# Designing a nanobody against a Vagococcus lutrae glutaredoxin family protein

The starting design is a nanobody that sits on the strands, loops and helices of a glutaredoxin family protein from Vagococcus lutrae. All structures and binding effects here are computed, not measured.

Target: MKIKLYTTDSICPKCKLTKRKLNDMQLNYLEIIATDEDKKLLKEKGFLEFPVIVLNDNWEESWSGYRVDKLNELKE

Starting design: QVQLVETGGGLVQAGGSLRLSCAASGSISSIYGVGWFRQAPGKEREFVATINWIYGFPYYADSVKGRFTISRDNGKNMVYLQMHSLKPEDTAIYYCAAREGLGSDREEKYKYWGQGTQVTVSS

Backbone model:
């Protein structure tokens, strides 16, 4: 499973919580610090907050914010 | 409770096109993705395509990439499967299905199912 995590270089408590949860679950992820262009494109896709998570380069399986329910689904 | 109703099936010649529709009703706020599966006679049901209910991103089985397009109509609670370049091996009952969580192509993750619509592609 490939986990991409879009974050921001500003203060992002939900980013920290998500990374902590992934680390506690021993799941590897690729962190991408969003550029201004990334932020614009993510907003156009409908994401309203950070972090944005995408699984296996499949945007159909994506979410934003701290989603414990979605993170827990990754344990299977 | 979510109800799904498929329409648009029928008989079409090889190389032809057909558009399937899936109407969703009920407690649809819980839905994360809506997709299509198909089952040919004597075969197991297989994944075709799915679309993220929230963001509208599609995902396709390799066998249909470039030929089928899944889409969602905002505000009508409809999902469509536009099929082009149809082949006899596309003949199947097509089921609309909805899931509340992750698992784009994983049949067991889809909680709600329609009754299916027959697509028959003649040579």
């Amino acid at each position: 499973m490939k986990i991409k995590l879009y974050t921001t270089d500003s203060i992002c408590p939900k980013c920290k919580l998500t990374k902590r949860k992934l680390n506690d679950m021993q799941l590897n992820y690729l962190e991408i610090i969003a550029t201004d262009e990334d932020k614009k494109l993510l907003k156009e896709k409908g994401f309203l907050e950070f972090p944005v998570i995408v699984l296996n380069d499949n945007w159909e399986e994506s979410w934003s914010g701290y989603r414990v329910d979605k993170l827990n689904e990754l344990k299977e | 409770q979510v109800q799904l109703v498929e329409t648009g099936g029928g008989l079409v010649q090889a190389g032809g096109s057909l558009r399937l529709s899936c109407a969703a009703s009920g407690s649809i706020s819980s839905i994360y993705g809506v997709g299509w599966f198909r089952q040919a006679p004597g075969k197991e049901r297989e994944f075709v395509a799915t679309i993220n209910w929230i963001y509208g991103f599609p995902y396709y089985a390799d066998s249909v990439k470039g030929r089928f397009t899944i889409s969602r109509d905002n505000g009508k609670n409809m999902v469509y499967l536009q099929m082009h370049s149809l082949k006899p091996e596309d003949t199947a009952i097509y089921y609309c299905a909805a899931r509340e969580g992750l698992g784009s192509d994983r049949e067991e993750k889809y909680k709600y199912w329609g009754q299916g619509t027959q697509v028959t592609v003649s040579s």

Numbering is sequential along each chain, not by an antibody scheme. Binder T50, N52, Y59, R99 and S104 surround the target's loop residue E60. In CDR2, Y55 and F57 rest against target F47. CDR3 lays L102 across strand and helix residues, and Y32 of CDR1 reaches target S62 and K70.

Each mutant is compared with the parent sequence, the best design so far.

## 1. P58→F

What happens when a CDR2 proline becomes phenylalanine?

Result: The mutant is predicted to bind far more weakly. Proline grazes target N58 and E60, and phenylalanine only E60, which binder F57 now also meets. These small shifts explain little; proline's rigidity may support the loop.

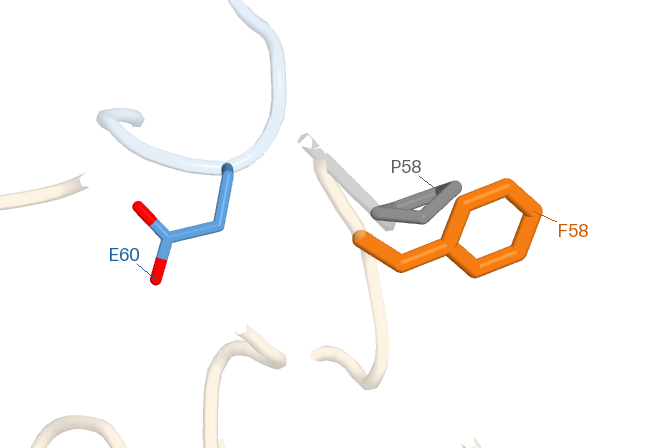
P58→F near target E60, with the old side chain gray, the new one orange and target residues blue. These views use one predicted model apiece and draw its polar contacts as dashes; some don't hold up in repeat predictions, and the text doesn't count them.

## 2. G33→K

How does lysine fare in place of a CDR1 glycine?

Result: Far weaker binding is predicted. G33 lies just within reach of target E60, and the mutant has no reliable placement. Despite its complementary charge, lysine probably lacks room.

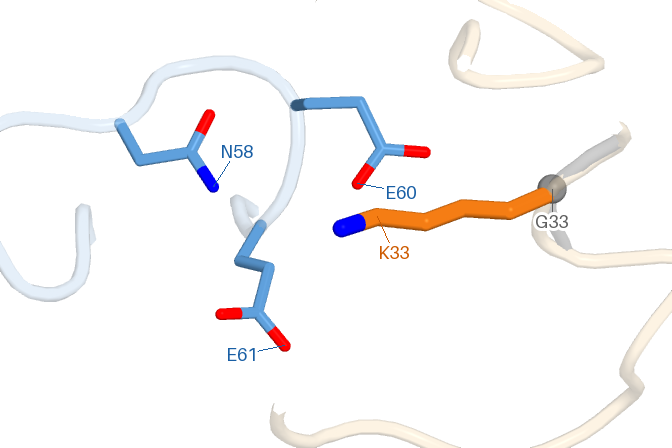
G33→K overlaid on the parent's pose, with target N58, E60 and E61.

## 3. N52→Q

What does a longer amide do in CDR2?

Result: This design is predicted to bind more weakly. Glutamine keeps asparagine's hydrogen bonds to target E60 and adds one to the backbone of S62, while binder Y32 and F57 gain contacts with E60. The contacts do not explain the loss.

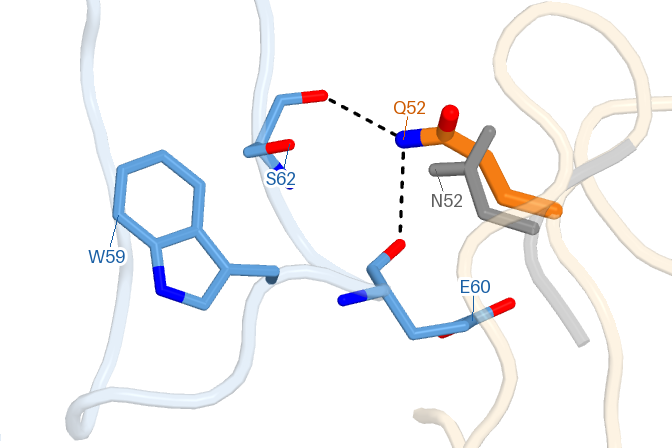
N52→Q beside target W59, E60 and S62.

## 4. F57→E + R99→K

What if a CDR2 ring becomes an acid while a CDR3 arginine becomes lysine?

Result: The double mutant is predicted to bind much more weakly. In the parent, F57 lies against target K45, F47 and W59, and R99 forms a salt bridge with E60. No dependable pose remains. Charge on an aromatic patch or altered salt-bridge geometry could be responsible.

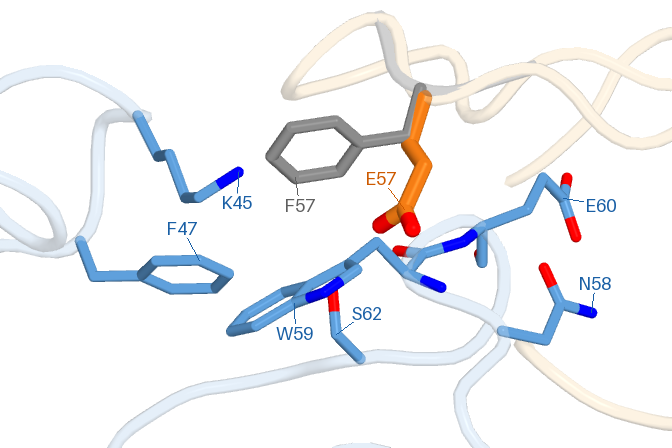
F57→E overlaid on the parent's pose, near target K45, F47 and W59.

## 5. Y32→K

What follows from exchanging this CDR1 tyrosine for lysine?

Result: Predicted binding is far weaker. Tyrosine hydrogen-bonds to the backbone of target S62 and leans on K70. The mutant's placement is uncertain, but it plausibly suffers from losing the ring and bringing two positive charges together.

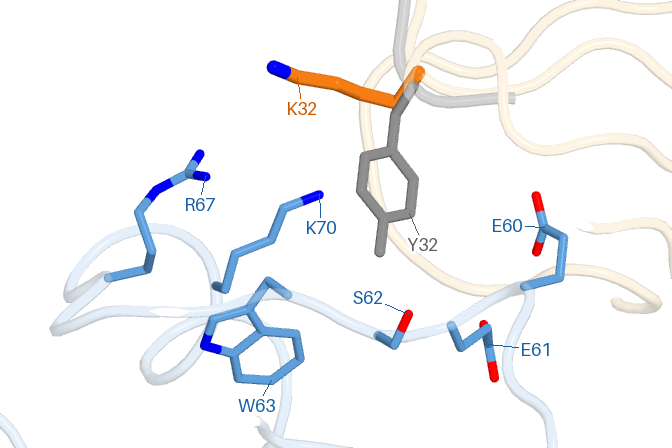
Y32→K near target S62, R67 and K70.

## 6. F57→L + Y59→W + L102→I + D105→E

How do these conservative substitutions in CDR2 and CDR3 act together?

Result: The mutant is predicted to bind more tightly and becomes the parent sequence. Binder L57 keeps the contacts with target K45, F47 and W59, and the binder's new W59 keeps those with N58 and E60. I102 loses target E61, position 105 still makes no lasting contact, and binder T50 gains a hydrogen bond to E60. No single substitution can be credited.

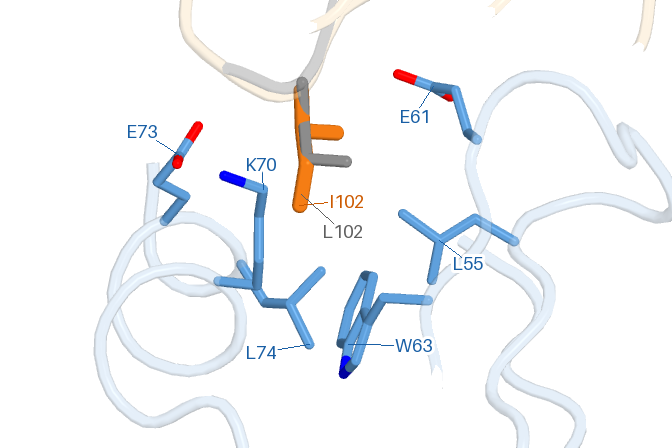
L102→I among target L55, E61, W63, K70 and E73.

## 7. S104→R

What happens when a CDR3 serine becomes arginine?

Result: The nanobody is predicted to bind far more weakly. Serine hydrogen-bonds to target N58 and E60 and, through its backbone, E61. Arginine instead meets target E76 in a different pose, suggesting that it cannot fit the serine's niche.

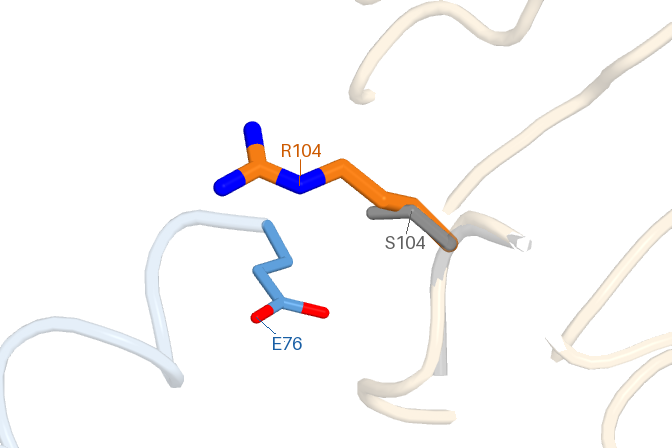
S104→R near target E76, with the parent overlaid on the new pose.

## 8. R106→H

How does histidine compare with arginine further along CDR3?

Result: Weaker binding is predicted. R106 brushes target E76, whereas histidine holds no steady contact, although binder Y55 gains one with target W63. Losing positive charge near an acidic surface may be the cost.

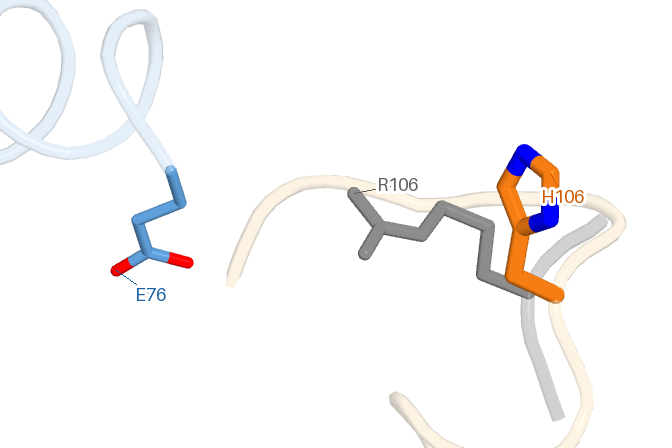
R106→H near target E76.

## 9. N52→A + Y55→W + L57→I + I102→Q

What comes of reshaping CDR2 while making position 102 polar?

Result: This combination is predicted to bind much more weakly, and no convincing pose emerges. Alanine cannot make N52's side-chain hydrogen bond to the target's E60 backbone, and glutamine may poorly suit target L55 and W63, which I102 covers. The two substitutions beside target F47 could also contribute.

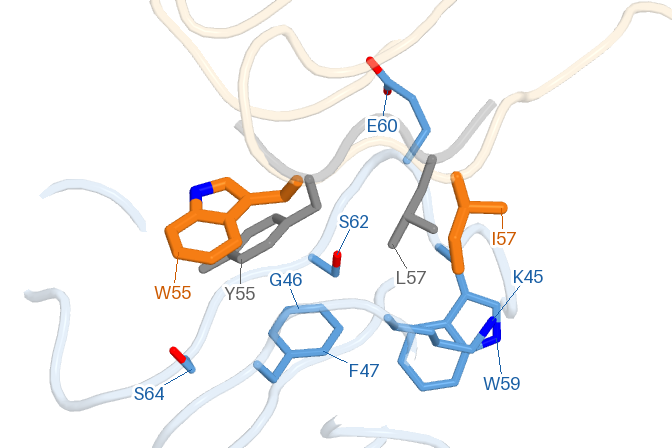
Y55→W and L57→I overlaid on the parent's pose, near target K45, G46, F47 and W59.

## 10. Y55→F + G103→L

What if CDR2 loses a hydroxyl and CDR3 gains a side chain?

Result: The prediction is far weaker binding, without a trustworthy pose. In the parent, Y55 covers target G46 and F47, and the backbone of G103 hydrogen-bonds to E61. Leucine may crowd that close approach, but the two effects cannot be separated.

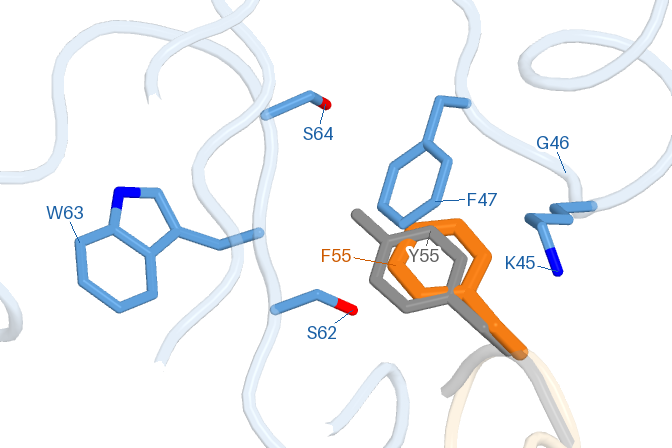
Y55→F overlaid on the parent's pose, near target G46, F47 and S64.

## 11. R99→H

What does histidine do at the start of CDR3?

Result: The mutant is predicted to bind far more weakly and cannot be placed reliably. Shorter and mostly neutral, histidine probably cannot reproduce arginine's salt bridge with target E60.

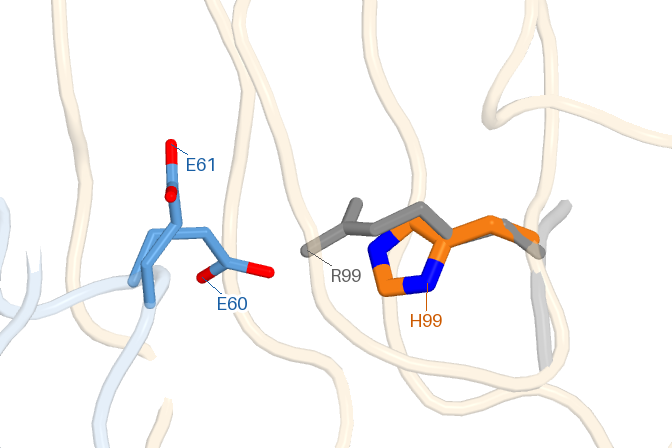
R99→H beside target E60 and E61.

## 12. I102→P + S104→H

How does CDR3 respond to proline and histidine?

Result: Much weaker binding is expected, and the pose is unresolved. Proline would restrict the backbone where I102 hydrogen-bonds to target E73, while histidine may be too large for serine's place beside target N58 and E60. Either could account for the loss.

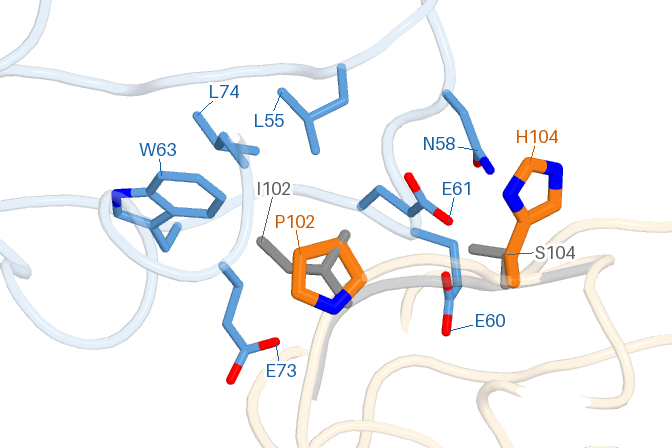
I102→P and S104→H near target N58, E60, W63 and E73.

## 13. N52→Q + Y55→F + L57→F + I102→L

What if two starting residues return alongside Q52 and F55?

Result: The design is predicted to bind far more weakly. F55 loses target F47, yet Q52 adds target S62, F57 adds E60 and L102 regains E61. Binder Y32 and K109 also gain polar contacts. Q52, unfavorable alone in mutant 3, may contribute, but the contacts do not explain so large a drop.

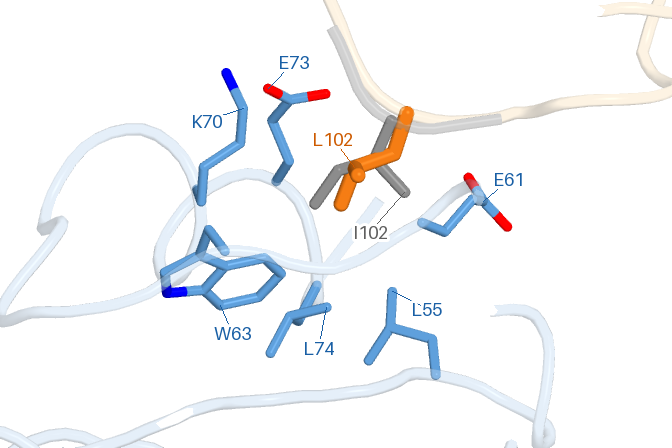
I102→L among target L55, E61, W63, K70 and E73.

## 14. I54→K + I102→L

What if leucine returns with a CDR2 lysine instead?

Result: Tighter binding is predicted, and this becomes the parent sequence. L102 regains target E61, while binder Y32 and N52 add hydrogen bonds to the backbones of target E60 and W59, respectively. Position 54 has no stable contact before or after, though lysine might attract the acidic site from a distance. The credit cannot be divided.

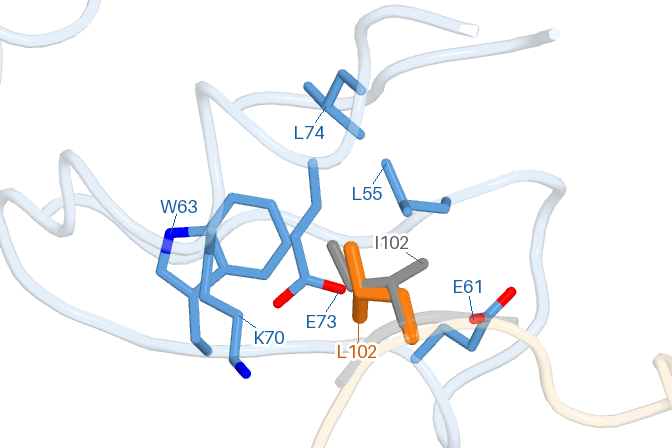
I102→L with target L55, E61, W63, K70 and E73.

## 15. G101→K

How does lysine fare in place of a CDR3 glycine?

Result: The mutant is predicted to bind more tightly and is carried forward. Glycine only skims target K70 and E73, whereas lysine lies along E73 and forms a salt bridge with E76. That pairing apparently outweighs the loss of binder S104's backbone hydrogen bond to target E61.

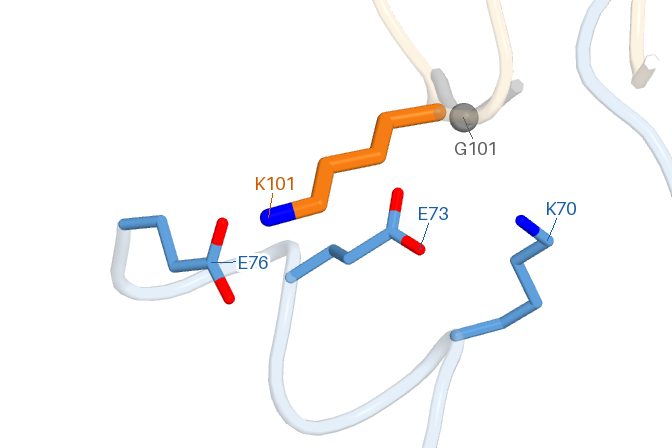
G101→K beside target K70, E73 and E76.

## 16. Y32→W

What does a larger ring do in CDR1?

Result: Predicted binding is about unchanged, so the parent sequence stays. Tryptophan keeps the contact with target K70 and trades hydrogen bonds to the E60 and S62 backbones for packing against W63. Binder Y55 likewise gains target W63 and loses a hydrogen bond to S64. The exchanges seem to balance.

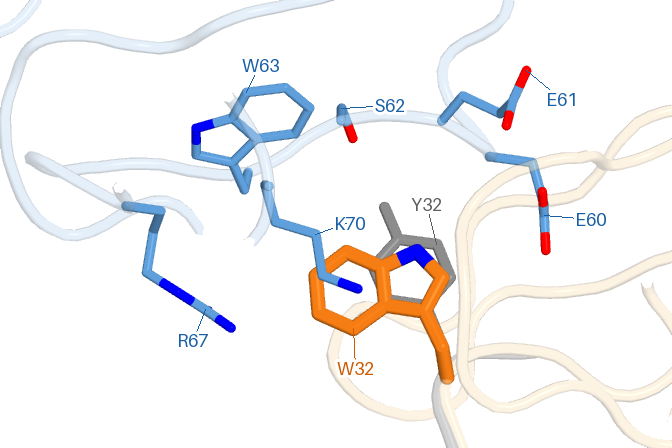
Y32→W near target E60, S62, W63 and K70.

## What this target wants

The best design is mutant 15, predicted to bind far more tightly than the start, with a confidently modelled interface. It carries I54→K + F57→L + Y59→W + G101→K + D105→E.

Final design: QVQLVETGGGLVQAGGSLRLSCAASGSISSIYGVGWFRQAPGKEREFVATINWKYGLPWYADSVKGRFTISRDNGKNMVYLQMHSLKPEDTAIYYCAAREKLGSEREEKYKYWGQGTQVTVSS

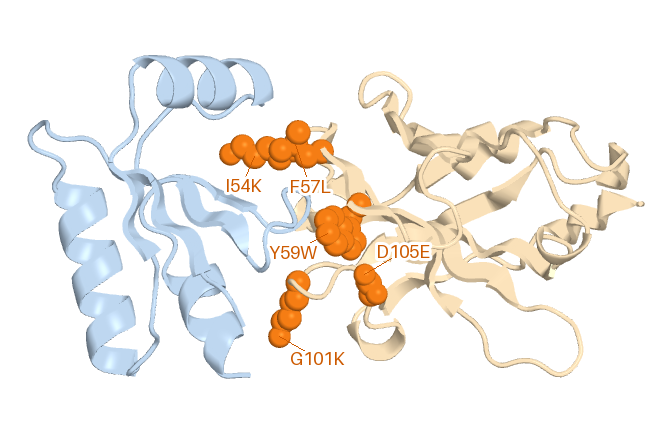
The final complex, with the target pale blue, the binder pale orange and side chains that differ from the start as orange spheres.

The predictions favor enclosing target E60 with the binder's polar T50, N52 and S104, arginine at 99 and an aromatic ring at 59. They favor hydrophobic side chains on either side: Y55 and L57 against target F47, and leucine or isoleucine at 102 against target L55 and W63. Binder position 32 suits tyrosine or tryptophan, and positive charge at 101 and 106 suits the region around target E76.

They disfavor long, charged side chains at binder positions 33 and 104, lysine at 32, glutamine at 52, phenylalanine at 58 and histidine at 99 or 106. Replacing G103, putting an acid at 57 or putting glutamine or proline at 102 also looks risky, though these appear only in combinations.